Researcher: The target is D-alanine--D-alanine ligase from Flavobacteriaceae: MVGLPCFVKANRAGSSFGVYLVNSKSELEPAIMNAFKEDYQILIESALVGREVSVGVAEFNNKINVLPITEIISENDFFDYAAKYEGKAQEITPAKIAEPSKIEVEKWSRLIYKKLGLKGLIRSEFIIVDDIPHLLEINSVPGMTSKSIIPQQVSAMGIELSDFFNYLLQTALKQE

The starting design is a 64-residue minibinder: MSRKELLEKLADLMVKIIKSPDDEDKEEAKDELKELANELFGEEVKSEDEDELIYAVMALVEQN

How does it sit?

Modeller: Binder helices 1 and 3 cover a largely hydrophobic patch. On helix 1, Ala11, Met14, Val15 and Ile18 gather around the target's Phe165. From helix 3, Met58 joins them, while Ile54 and Tyr55 meet the target loop carrying Met144. Every residue I mention numbered above 64 is the target's; the rest are the binder's. All structures and outcomes here are computed predictions, not measurements.

Researcher: What happens with L7V, I54R and E62A?

Modeller: This mutant is predicted to diminish binding, so the start remains the running best. Val7 trades the target's Leu173 for Asn166, and position 62 stays peripheral. Arg54 hydrogen-bonds to the Pro142 backbone but brings a charge against hydrophobic Met144 and Phe165. That may be costly, though no replacement is isolated.

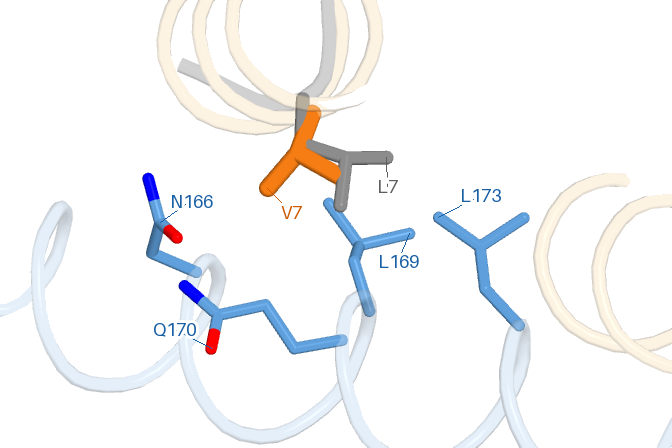
L7V near target Asn166, Leu169, Gln170 and Leu173, with the old side chain gray, the new one orange and target residues blue. The close-ups each come from a single predicted structure, whose polar contacts are dashed; the text goes by what most predictions agree on, which may be fewer bonds.

Researcher: And E8R with I18V?

Modeller: The pair is predicted to boost binding and is carried forward. Glu8 only grazes the target's Asn166, whereas Arg8 rests against it and forms a salt bridge with Asp163. The smaller Val18 keeps isoleucine's hydrophobic partners, and its backbone hydrogen-bonds to that of Ser146. Either replacement could be responsible.

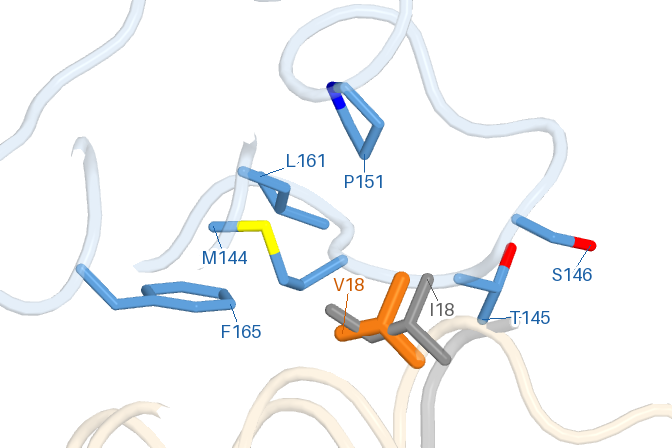
I18V among target Met144, Thr145, Ser146, Leu161 and Phe165.

Researcher: What about A11T?

Modeller: It is predicted to diminish binding sharply. Ala11 fits closely against the target's Phe165 and Asn166, but threonine only skims them, and Arg8 loses its salt bridge. There is probably too little room for a branched side chain.

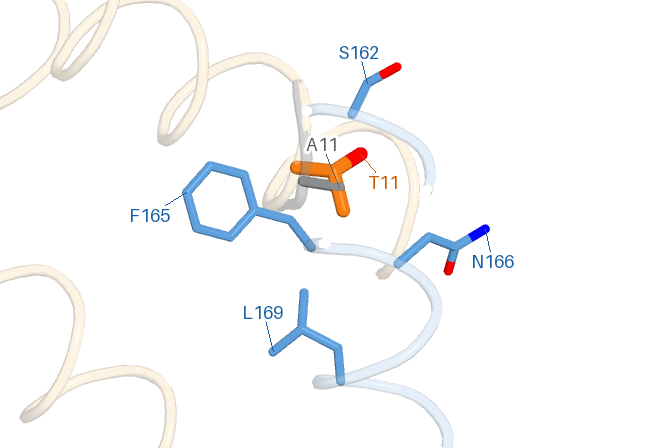
A11T facing target Ser162, Phe165, Asn166 and Leu169.

Researcher: How do R8H and K19Y fare?

Modeller: Together they are predicted to diminish binding. Tyr19 adds the target's Ser146 to lysine's Leu161 contact, but Val18 loses its backbone hydrogen bond. His8, shorter and mostly uncharged, gives up the Asp163 salt bridge, a plausible contributor.

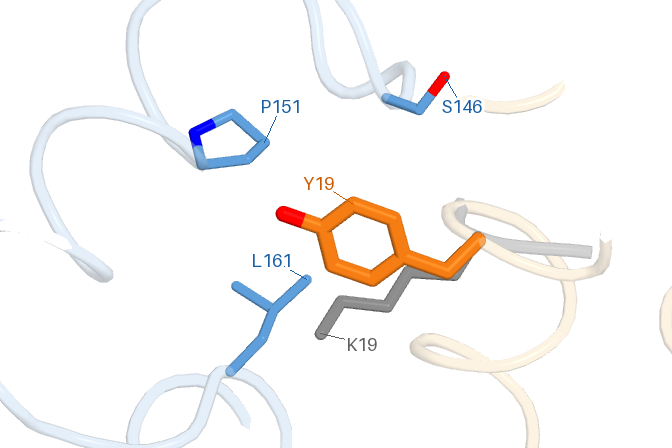
K19Y beside target Ser146, Pro151 and Leu161.

Researcher: What does V15T do?

Modeller: A boost in binding is predicted, making this the running best. Threonine keeps valine's contacts with the target's Leu161 and Ser162, leaves Phe165, and hydrogen-bonds to the Ser162 backbone. Adding a hydroxyl at similar size seems to pay, even though Val18's bond to Ser146 disappears.

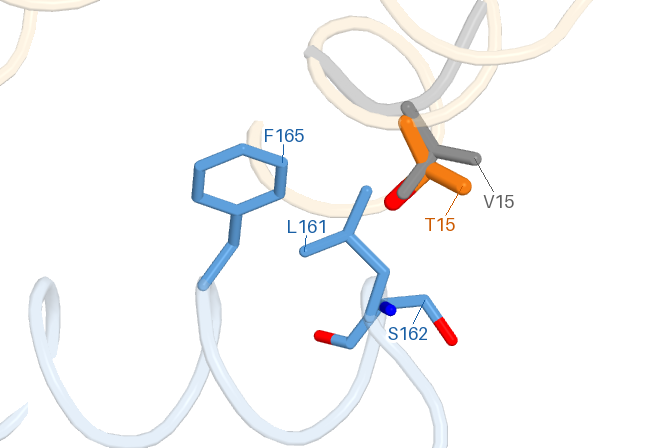
V15T against target Leu161, Ser162 and Phe165.

Researcher: And R8K plus M14W?

Modeller: That combination is predicted to diminish binding. Trp14 keeps methionine's target partners, Phe165 and Leu169, and adds Ser162 and Asn166, but the binder shifts. Lys8 lies on Leu173 without the salt bridge, and Ala11 leaves Phe165. The bulky indole may displace helix 1, though the two effects cannot be separated.

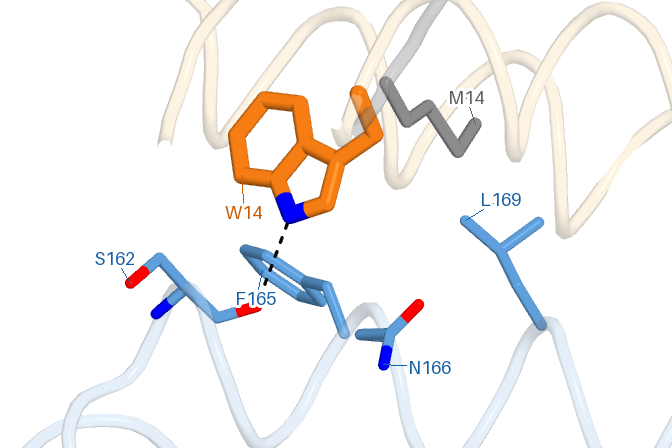
M14W with target Ser162, Phe165, Asn166 and Leu169, the old binder overlaid on the new pose.

Researcher: What about L7S with E62K?

Modeller: Predicted binding is about the same, so neither is kept. Ser7 swaps leucine's contacts with the target's Leu169, Gln170 and Leu173 for a hydrogen bond to Asn166. The binder's Leu10 now reaches Leu169, perhaps compensating, while position 62 stays on the fringe.

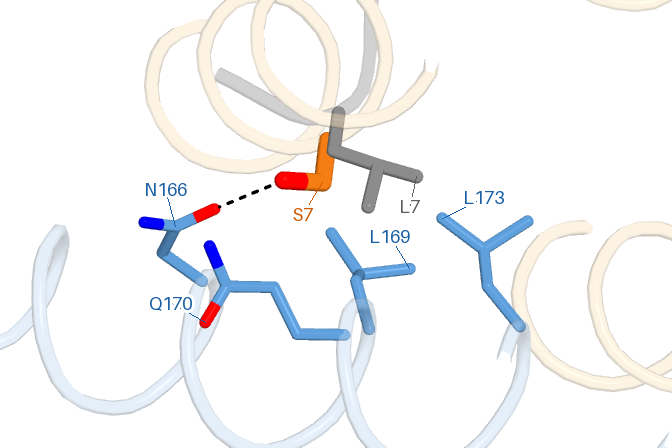
L7S near target Asn166, Leu169, Gln170 and Leu173.

Researcher: And A59E, in helix 3?

Modeller: It leaves predicted binding essentially unchanged. Neither alanine nor glutamate makes lasting contact with the target.

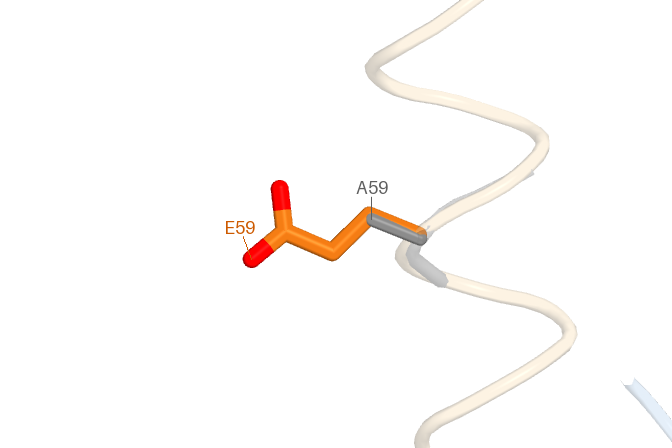
A59E, with no target residue close enough to draw.

Researcher: What about the loop replacement P21D?

Modeller: No real change in binding is predicted. Both residues lie off the interface, and proline's rigidity appears dispensable.

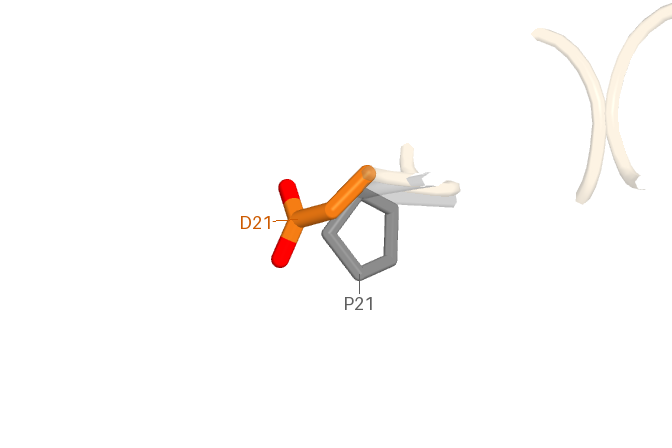
P21D, with no target residue in drawing range.

Researcher: And E48N?

Modeller: Binding is predicted to hold steady. This loop position does not engage the target before or after, so its charge probably matters little.

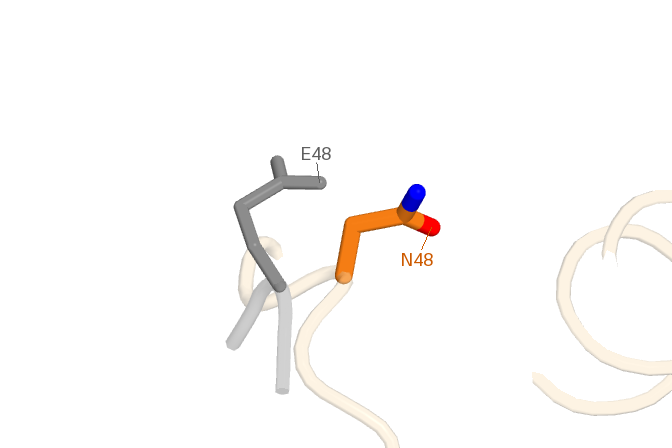
E48N, with no target residue near enough to show.

Researcher: How about R3V, T15I and I54V together?

Modeller: They are predicted to diminish binding greatly, and the mutant cannot be placed reliably. In the running best, Arg3 meets the target's Leu173, Thr15 bonds to Ser162, and Ile54 touches Met144 and Phe165. Losing the hydroxyl and shortening two side chains might add up, but there are no trustworthy new contacts to check.

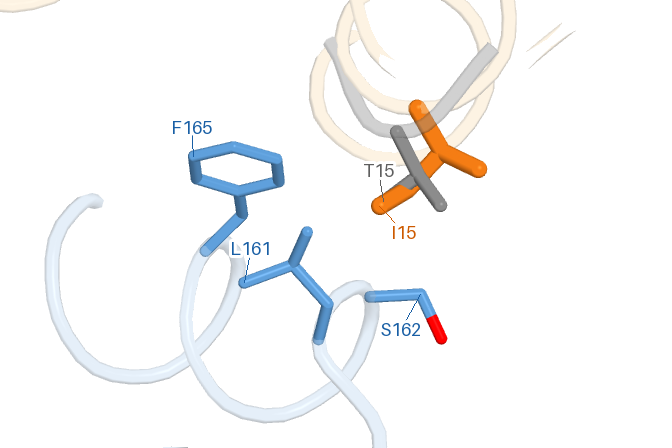
T15I with target Leu161, Ser162 and Phe165.

Researcher: What does K19R do?

Modeller: Predicted binding stays level, so lysine remains. Arginine keeps the target's Leu161 and hydrogen-bonds to Ser155, while Val18 reaches Pro151. Extra contacts do not guarantee an advantage.

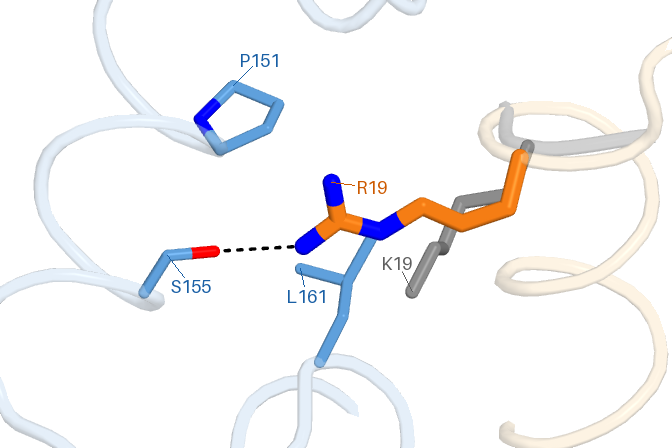
K19R beside target Pro151, Ser155 and Leu161.

Researcher: And E52F?

Modeller: This replacement is predicted to diminish binding severely. Neither side chain at this helix 3 position touches the target consistently, so the contacts do not explain it.

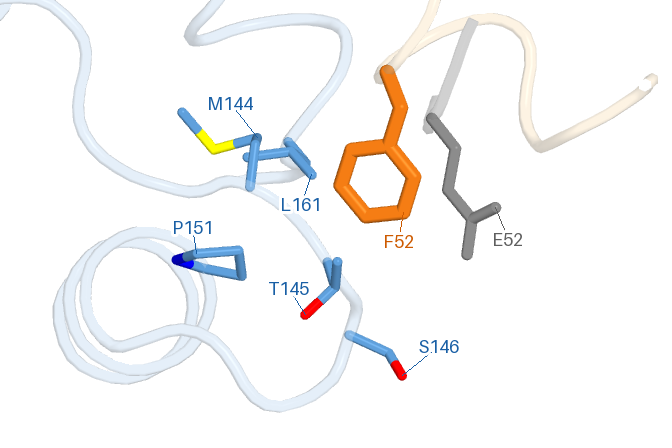
E52F with target Met144, Thr145, Ser146, Pro151 and Leu161, the old binder overlaid on the new pose.

Researcher: What about R3K?

Modeller: It makes little difference to predicted binding, and arginine stays. Lysine keeps the charge but only brushes the target's Leu173, suggesting that arginine's closer contact there contributes little.

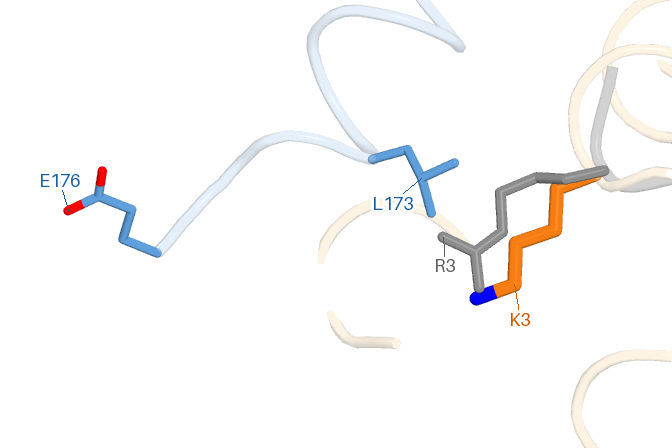
R3K near target Leu173 and Glu176.

Researcher: And R3T with M14D?

Modeller: Binding is predicted to diminish steeply, and no dependable pose emerges. Met14 normally lies against the target's Phe165 and Leu169, where burying a short, charged aspartate should be costly. That is my main suspect, although replacing Arg3 beside Leu173 may contribute.

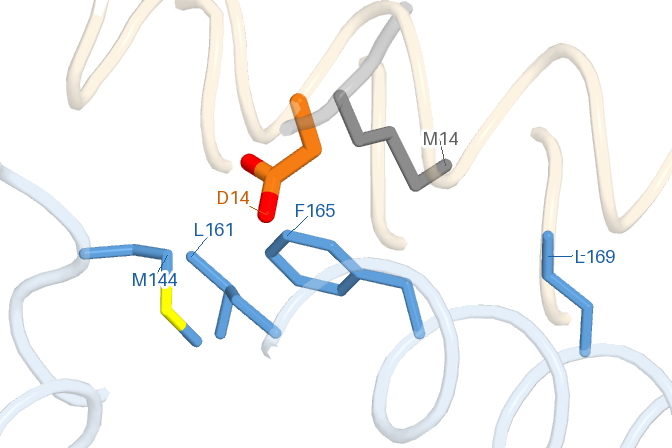
M14D with target Met144, Leu161, Phe165 and Leu169, the mutant overlaid on the earlier pose.

Researcher: What comes of L40M, Q63D and N64S?

Modeller: The trio is predicted to boost binding and becomes the running best. Position 40 in helix 2 and position 63 in helix 3 have no stable target contact, and Ser64, like asparagine, just grazes the target's Leu173. Val18 gains Pro151, but that also happens with K19R, so the contacts leave the gain unexplained.

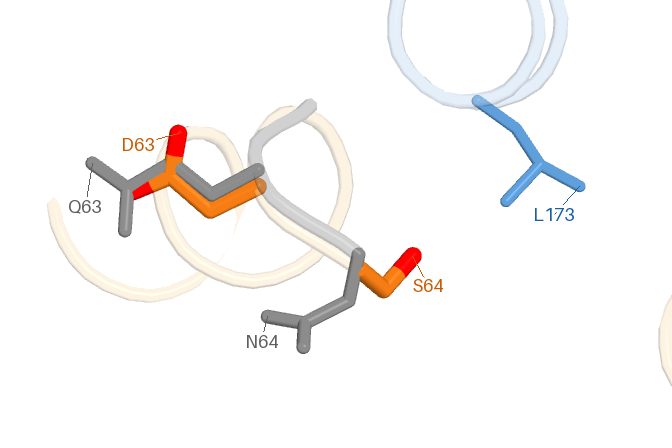
N64S and Q63D with target Leu173.

Researcher: And E50I?

Modeller: It is predicted to diminish binding. Glu50, on helix 3, lightly touches the target's Met144 and Thr145; isoleucine brushes only Met144, and Val18 loses Pro151. A polar residue may suit this edge better.

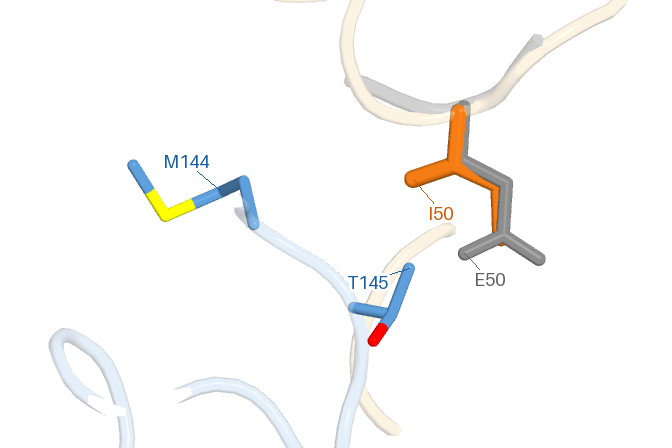
E50I beside target Met144 and Thr145.

Researcher: What about M14L, D51M and Y55M?

Modeller: This mutant is predicted to diminish binding markedly. The binder repositions: Leu14 loses the target's Leu169, and Met51 moves from Met144 to Leu161, Ser162 and Phe165. Met55 still touches Pro142 and Met144 but lacks tyrosine's hydrogen bond to the Pro142 backbone. That bond may help fix the pose, though no single replacement can be blamed.

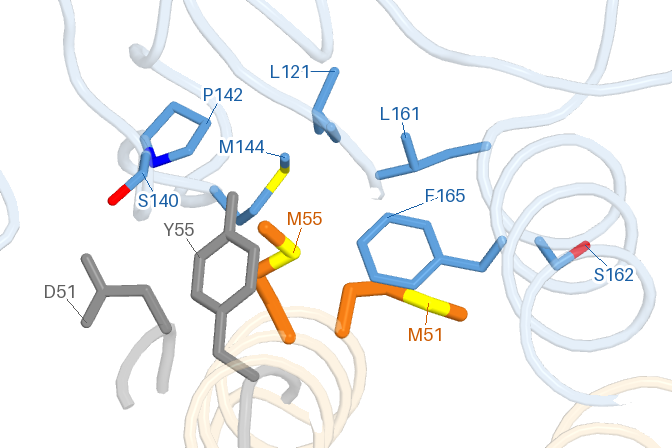
Y55M and D51M among target Leu121, Pro142, Met144, Leu161, Ser162 and Phe165.

Researcher: Which design comes out best overall?

Modeller: The one carrying E8R, V15T, I18V, L40M, Q63D and N64S, which together are predicted to boost binding greatly over the start, with a confidently modelled interface: MSRKELLRKLADLMTKIVKSPDDEDKEEAKDELKELANEMFGEEVKSEDEDELIYAVMALVEDS

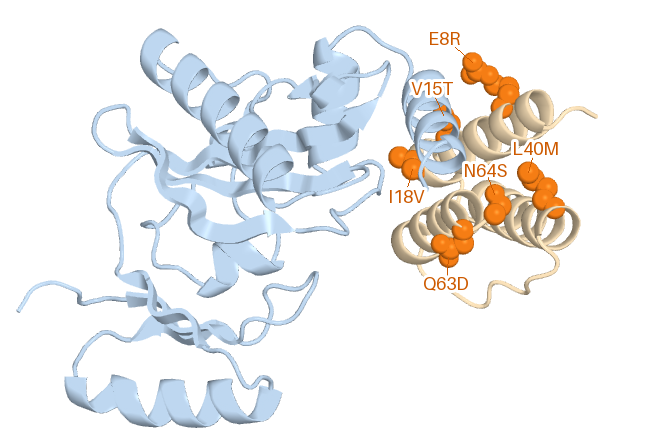
The whole final complex, with the target pale blue, the binder pale orange and side chains that differ from the start as orange spheres.

Researcher: So what does this target want from a binder?

Modeller: The predictions favor hydrophobic cover over the target's Met144, Leu161, Phe165 and Leu169, supplied by the binder's Met14, Val18, Ile54, Met58 and Val61, with a small alanine at position 11. Around that core they favor well-placed polar groups: Arg8 for the target's Asp163, Thr15 for the Ser162 backbone and Tyr55 for the Pro142 backbone. Of those three, only threonine's benefit is isolated.

Positions 21, 48 and 59 tolerate the polar replacements tried, and positions 3 and 19 accept lysine or arginine. The predictions argue against branching at 11 and against hydrophobic replacements for Glu50 or Glu52. Less certainly, because the evidence comes from combined replacements, they also disfavor charge at 14 or 54, a bulky ring at 14, and giving up Arg8 or Tyr55.